# A minibinder for a Rhizobacter type III secretion chaperone

A methionine on one of the target's helices sat at the side of this binding site, where both of the starting binder's strands reached it. The target was a type III secretion system chaperone from an unclassified Rhizobacter, possibly a single domain of it, and the binder had 71 residues. All structures and effects described here were computed, and none was confirmed by experiment.

Target sequence: MDASAATEFQDVIRPLLARMGMAESRDPQRLVVTLMVDESLTVALLGHQPGFLVVIAELPELVDTGDAQRLLPLLSANGFTAEHPPLIGSVQADSGRFSLWARQRLAELDEAGVVALFDRLLAAASAVRDWLREPLPEPDAREPLHGEMRV

Starting binder sequence: MRKYLIFAFDNDADLDEEDIFALMRLAELVAEFLRYFRENFGDEESLEEFRELLEYIREEFDGVEVYFFEA

The two are predicted to dock like this:
């Protein structure tokens, strides 16, 4: 029943794609749409899991996987949240690239909902990118690392 | 105003995470080639070269469609 699942996915993302200037879907069987946003941020919209939308942003900035001052705040951002769906951050060990993703049931999403989810994803990605580009404060050599998140 | 390049892929098989990231890398590659052609050629000859690249990609990858939009 992949055709029905693909149609549901396409129906839900159509308002988002129309906002971007792609008013008509050419193929109701399509389950993957990849975007390049502002020539730098890669985002994927996925319908491969029936009944769900997955959105993923992958940042071009690299995270040094040996640097606790970067990793601890990113990990802390995955803490408990009341937001639905939560945005999940992940560092890919082999590349050092950081991803933000969310999964939400297609049945929960109307036009405003899918646009809001996408905008939440882009805003969070932008915030992490800005943070990754800032130099970290250099503590006194004897000060312990703080556990508080700085993202 | 945000700019979007949209890449739509057909898929006939279950995609795993590696496949999904490979498609994202392909989209990045195409976007990089487009930027290169715009910045370095910008004339009718370089636009034709870019069209030839897109046709090659379509022949090598099933169901790829590329759309150019500015919002």
């Amino acid at each position: 029943m992949d055709a029905s699942a693909a149609t549901e996915f396409q129906d839900v993302i159509r308002p988002l794609l129309a906002r971007m200037g792609m008013a008509e879907s050419r193929d109701p069987q399509r389950l993957v749409v990849t975007l390049m946003v502002d020539e730098s941020l890669t985002v994927a919209l996925l319908g491969h899991q029936p009944g769900f939308l997955v959105v993923i942003a992958e940042l071009p900035e690299l995270v040094d996987t040996g640097d606790a001052q970067r990793l601890l705040p990113l990990l802390s951002a995955n803490g408990f949240t009341a937001e639905h769906p939560p945005l999940i951050g992940s560092v890919q060990a082999d590349s050092g690239r950081f991803s933000l993703w969310a999964r939400q049931r297609l049945a929960e999403l109307d036009e405003a909902g899918v646009v809001a989810l996408f905008d939440r994803l882009l805003a969070a990605a932008s915030a992490v990118r800005d943070w990754l580009r800032e130099p970290l404060p250099e503590p006194d050599a004897r000060e312990p690392l703080h556990g508080e998140m700085r993202v | 105003m945000r700019k979007y390049l949209i890449f739509a892929f057909d898929n006939d098989a279950d995609l795993d995470e590696e496949d999904i990231f490979a498609l994202m890398r392909l989209a990045e590659l195409v976007a990089e080639f487009l930027r290169y052609f715009r910045e370095n050629f910008g004339d009718e000859e370089s636009l034709e070269e870019f069209r030839e690249l897109l046709e090659y990609i379509r022949e090598e990858f099933d169901g790829v469609e590329v759309y150019f939009f500015e919002a």

The binder's first strand paired with the target strand running from Val32 to Asp38, while its first helix lay across the target's sheet. That methionine was the target's Met20.

## The helix and the paired strand

Step 1 combined R2Q, N11Q and E28I. Binder Arg2 had formed a salt bridge with target Asp38 and touched Leu122, and Asn11 had rested on target Leu31. Binder Glu28 had touched target Met36, hydrogen-bonded to Thr42 and paired with Arg97, close to the like-charged Glu58. Predicted binding was reduced, and the complex could not be modelled reliably. Losing both salt bridges may have been responsible.

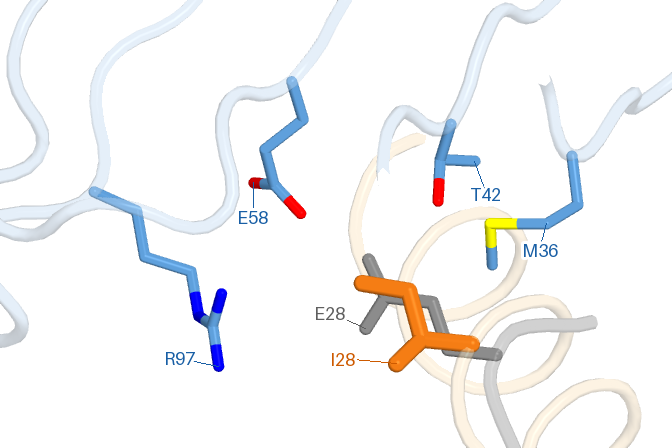
E28I beside target Met36, Thr42, Glu58 and Arg97, with the old side chain gray, the new one orange and target residues blue. Only one of the repeated predictions is pictured each time, with dashes for its possible hydrogen bonds; some don't hold up in repeat predictions, and the text doesn't count them.

Step 2 tried F7E and E28D. Binder Phe7 had lain against target Thr34 and bonded to its backbone, while Glu28 had reached Thr42 and Arg97. Predicted affinity decreased, again without a trustworthy structure. Aspartate may have been too short for those partners, or a charge may have been unwelcome on the paired strand.

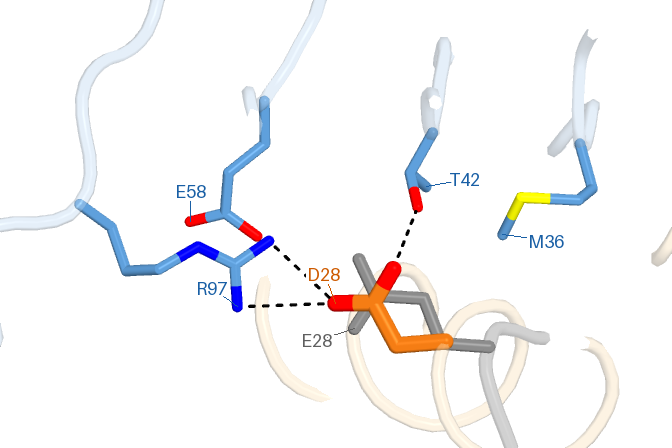
E28D with target Met36, Thr42, Glu58 and Arg97.

Step 3 made F9R, I20L and L23Y. Binder Phe9 had shared a backbone hydrogen bond with target Val32, Leu23 had touched the same valine, and Ile20 had met target Leu46 and His48. The set was predicted to weaken binding. The binder's placement was uncertain, though added charge and bulk plausibly disturbed this largely nonpolar patch.

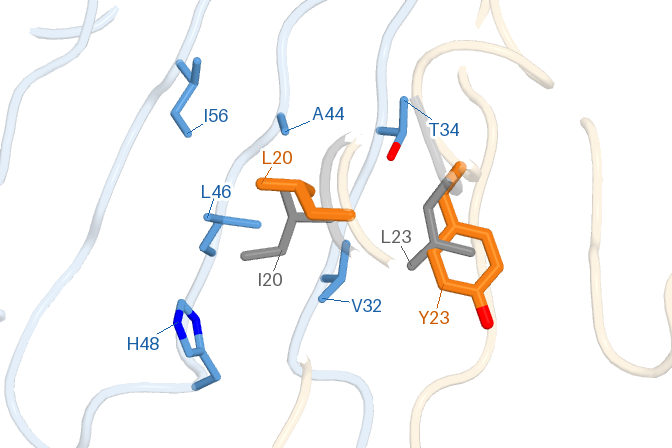
I20L and L23Y among target Val32, Leu46, His48 and neighbors.

Step 4 brought together Y4F, L15F and E28I. Binder Tyr4 had nestled against target Met20, Val37 and Phe118, Leu15 had grazed Val32 and His48, and Glu28 had held Thr42 and Arg97. Predicted affinity decreased sharply, leaving no dependable pose. Every variant lacking Glu28 had now fared poorly, but each also carried other mutations.

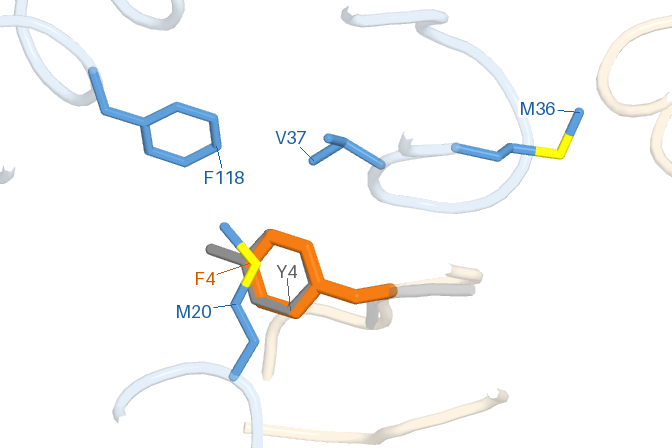
Y4F with target Met20, Met36, Val37 and Phe118.

## The strand and its following loop

Step 5 was A8N, at a binder strand position where alanine had touched target Arg30. Predicted binding was improved, and this became the best design so far. Asn8 kept the contact and added a hydrogen bond to Arg30, which a methyl side chain could not offer and which probably explained the gain. Binder Leu15 also settled against target Val32, and Asp10 was no longer close to the like-charged target Asp27.

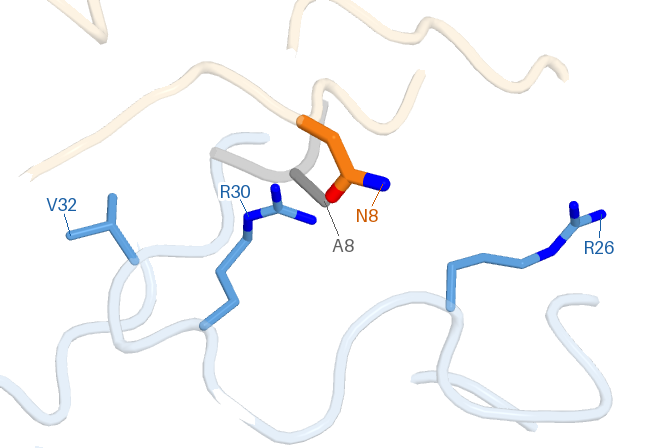
A8N near target Arg26, Arg30 and Val32.

In step 6, L15H replaced the binder loop leucine now resting on target Val32. The mutation was predicted to diminish binding. Histidine only brushed Val32 and His48, suggesting that a polar ring covered the valine less well than an aliphatic side chain.

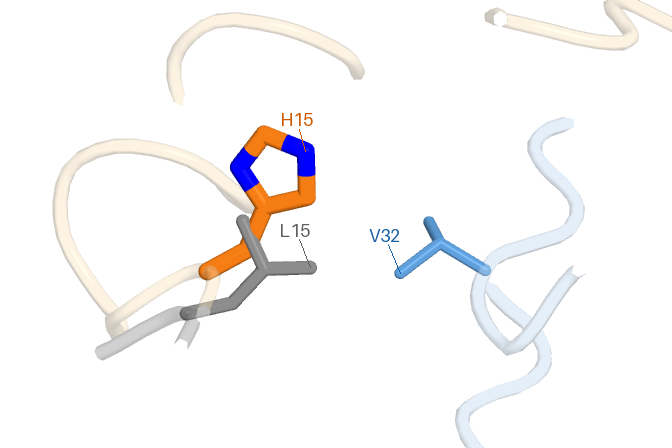
L15H beside target Val32.

Step 7 tested L5W, where binder Leu5 had contacted target Met36 through both backbone and side chain. Predicted binding was essentially unchanged, so leucine stayed. Tryptophan kept both interactions, and its larger ring apparently found nothing useful to add.

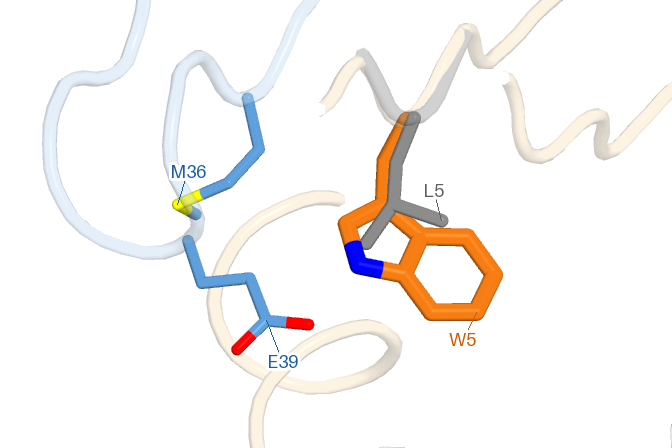
L5W with target Met36 and Glu39.

## The start of the strand and the Met20 patch

Step 8 paired K3Q with F9L. Binder Lys3 had hydrogen-bonded to target Asp38 through the backbone, and Phe9 by then lay against target Thr34. Predicted binding was greatly reduced, and no reliable arrangement emerged. Removing a positive charge near target Asp38 and Glu39 could have hurt, as could shrinking the phenylalanine.

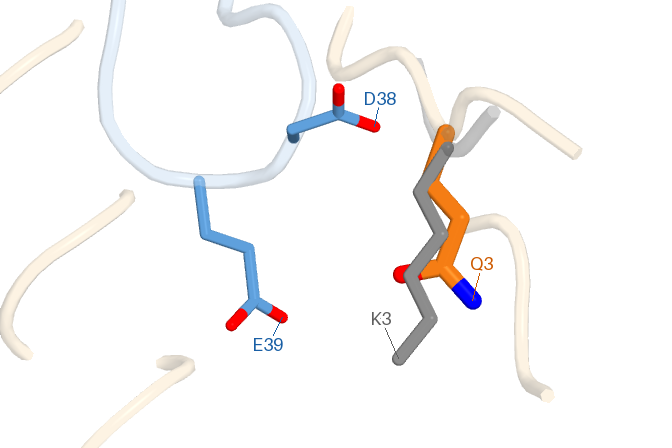
K3Q beside target Asp38 and Glu39.

Step 9 introduced Y4R alone, replacing the binder ring that lay against target Met20, Val37 and Phe118. It was predicted to weaken binding severely. The resulting pose was too uncertain to read, but a charged, flexible side chain was probably a poor substitute in such a hydrophobic recess.

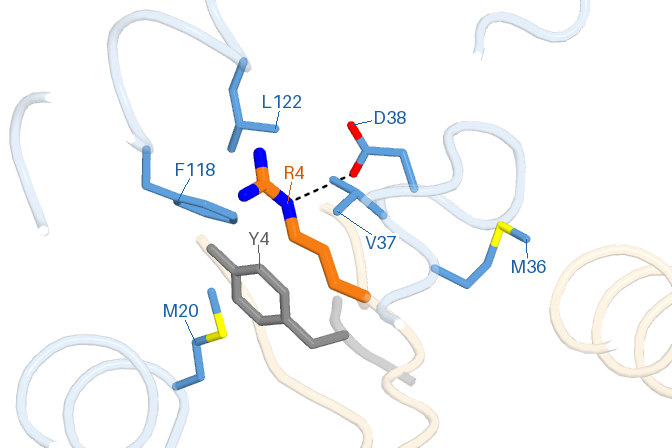
Y4R among target Met20, Val37, Phe118 and neighbors.

Step 10 combined K3R and F21A. Binder Lys3 had bonded to target Asp38 through the backbone, and Phe21 on the helix had touched target Ile56, Glu58 and Gln92. The pair was predicted to boost binding, and both mutations were carried forward. Arg3 kept the backbone bonds and added a salt bridge to target Glu39, while Ala21 made no lasting contact. Elsewhere, binder Asp10 paired with target Arg30, Met24 reached Glu58, and Leu15 shifted from Val32 to His48. The new salt bridges offered a plausible explanation, although neither mutation was tested alone.

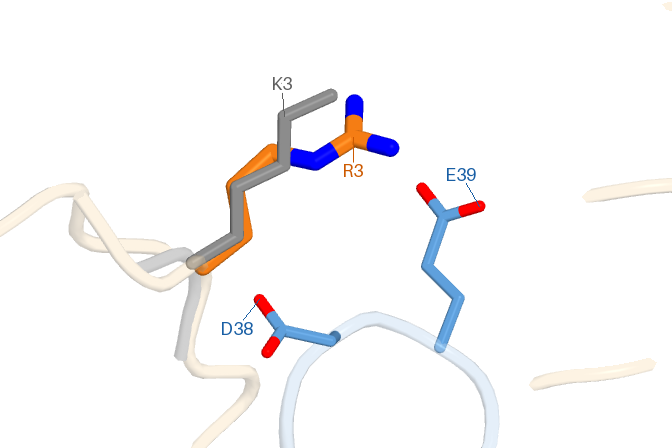
K3R with target Asp38 and Glu39.

Step 11 made F69L on the binder's second strand, where phenylalanine had covered target Met20, Gly21 and Met22. Predicted affinity decreased steeply. Leucine touched the same residues, so the contacts alone did not explain the size of the loss, though binder Ile6 slipped off Met20. A broad, flat ring may have covered this glycine-containing surface more completely.

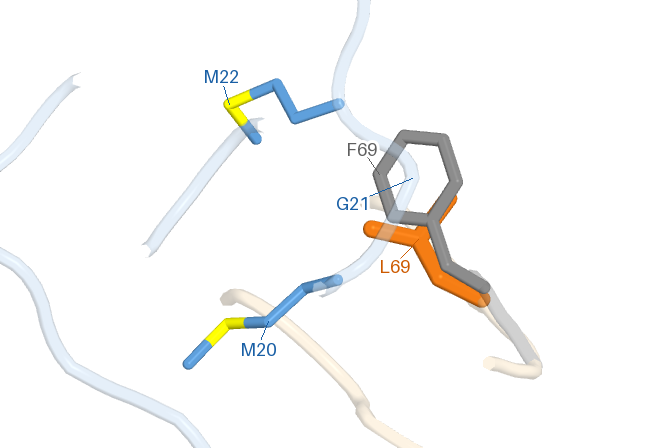
F69L over target Met20, Gly21 and Met22.

## Across the target's sheet

Step 12 made F7L, L15I and R35K. Binder Phe7 had lain on target Thr34, Leu15 had touched His48, and Arg35 had lacked a consistent partner. Predicted affinity increased, making this the best design so far. Leu7 kept only the backbone bond to Thr34, Ile15 met Val32, and Lys35 stayed clear of the target. Binder Asn8 gained contact with target Val33 and a hydrogen bond to the Thr34 backbone, and Tyr4 reached target Leu35, while Leu5 and Ile6 lost some packing. The strand may have seated better, but no single mutation could be credited.

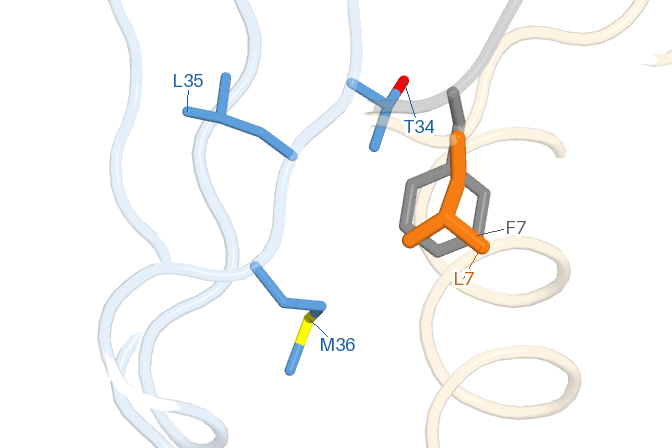
F7L alongside target Thr34, Leu35 and Met36.

Step 13 tried L23Q, M24F and E52R. Binder Leu23 had touched target Val32, Met24 had lain across Ala44, Ile56 and Glu58, and Glu52 had no regular target contact. Predicted binding was reduced. Gln23 hydrogen-bonded to target Thr34, Phe24 spread over Thr34, Thr42, Val43, Ala44 and Glu58, and Arg52 found no partner. Binder Asn8 lost its recent gains and Tyr4 left target Leu35, so the new helix contacts may have come at the strand's expense.

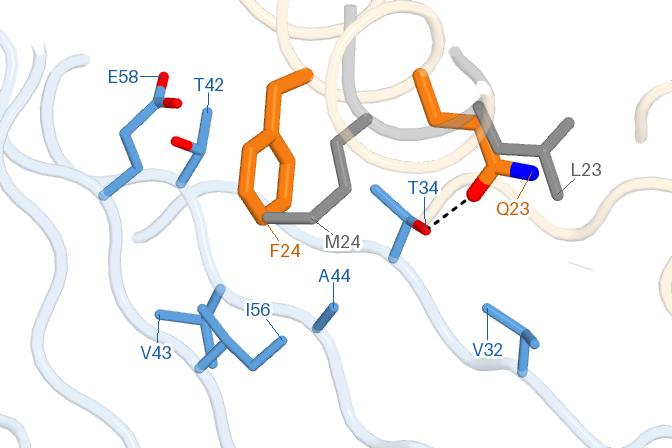
M24F and L23Q over target Val32, Thr34, Ala44, Glu58 and neighbors.

Step 14 involved A21E, A31S and A71N. Binder Ala21 had been free of the target, Ala31 had touched Met36, and Ala71 had touched Met20. Together they were predicted to diminish binding. Ser31 kept its contact and Asn71 added a hydrogen bond to the Met20 backbone. However, Glu21 sat near target Glu58 and binder Glu28 lost hold of Thr42, suggesting that crowded negative charges outweighed the new bond.

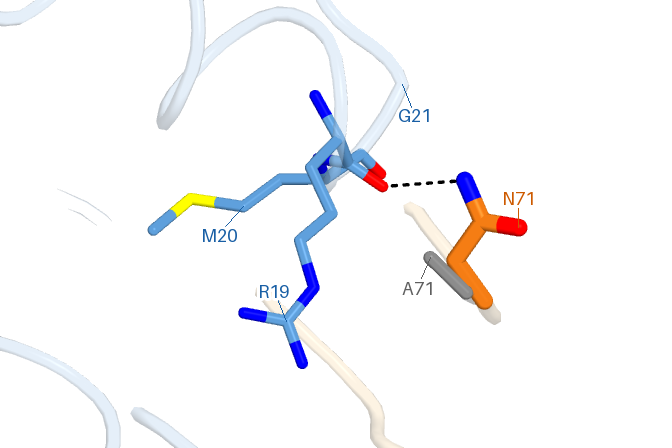
A71N beside target Arg19, Met20 and Gly21.

Step 15 paired D10S with A31L. Binder Asp10 had formed a salt bridge with target Arg30 while lying close to Asp27, and Ala31 had rested on Met36. Predicted affinity decreased. Ser10 gave up the salt bridge and only skimmed Asp27, while Leu31 met target Thr34 and Leu35 instead of Met36. Binder Asn8 lost its bond to Thr34 and Arg25 its bridge to Glu58, perhaps because the larger leucine shifted the binder.

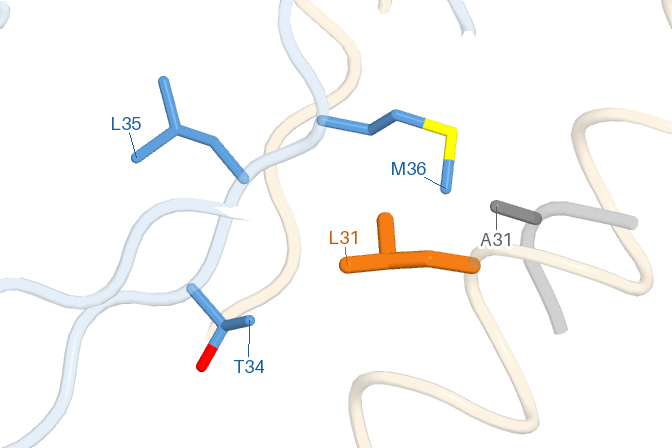
A31L with target Thr34, Leu35 and Met36.

Step 16 combined I20V and M24F. Binder Ile20 had spanned target Leu46 and His48, and Met24 had covered Ala44, Ile56 and Glu58. Predicted binding was markedly reduced. Val20 reached only Leu46, whereas Phe24 kept the methionine's partners and added Thr42 and Val43. Binder Leu23 and Ala27 lost contact with target Val32 and Thr34, respectively. As in step 13, the rigid ring may have displaced neighboring contacts, here compounded by a shorter residue at 20.

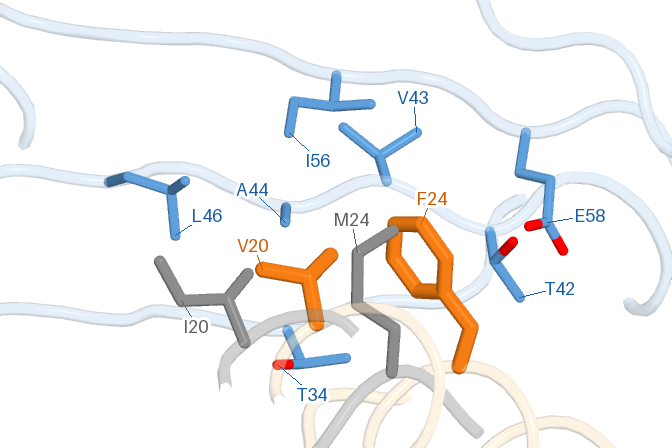
M24F and I20V against target Thr42, Ala44, Leu46, Ile56, Glu58 and neighbors.

## What the target favored

The best design overall came from step 12 and carried K3R, F7L, A8N, L15I, F21A and R35K. It was predicted to bind far more strongly than the starting design, with a confidently modelled interface.

Final binder sequence: MRRYLILNFDNDADIDEEDIAALMRLAELVAEFLKYFRENFGDEESLEEFRELLEYIREEFDGVEVYFFEA

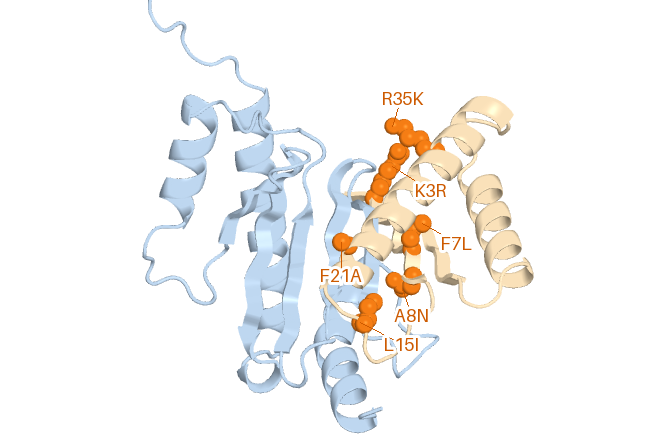
The final complex, with the target pale blue, the binder pale orange and side chains that differ from the start as orange spheres.

The predictions favored a binder strand paired with target Thr34, Met36 and Asp38, with aromatic side chains at binder positions 4 and 69 around target Met20. Single mutations supported Tyr4 and Phe69, a hydrogen-bonding asparagine at 8, and an aliphatic residue over histidine at 15. Position 5 accepted leucine or tryptophan.

Less direct evidence, from combined mutations, favored binder Arg2 and Arg3 facing target Asp38 and Glu39, Asp10 near Arg30, and Glu28 reaching Thr42 and Arg97. On the binder helix, the predictions leaned toward nonpolar Ile20, Leu23 and Met24, with small alanines at 21 and 31. They argued against a positive charge at 4 or leucine in place of the ring at 69 and, more tentatively, against another acid near target Glu58 or extra bulk at binder positions 24 and 31.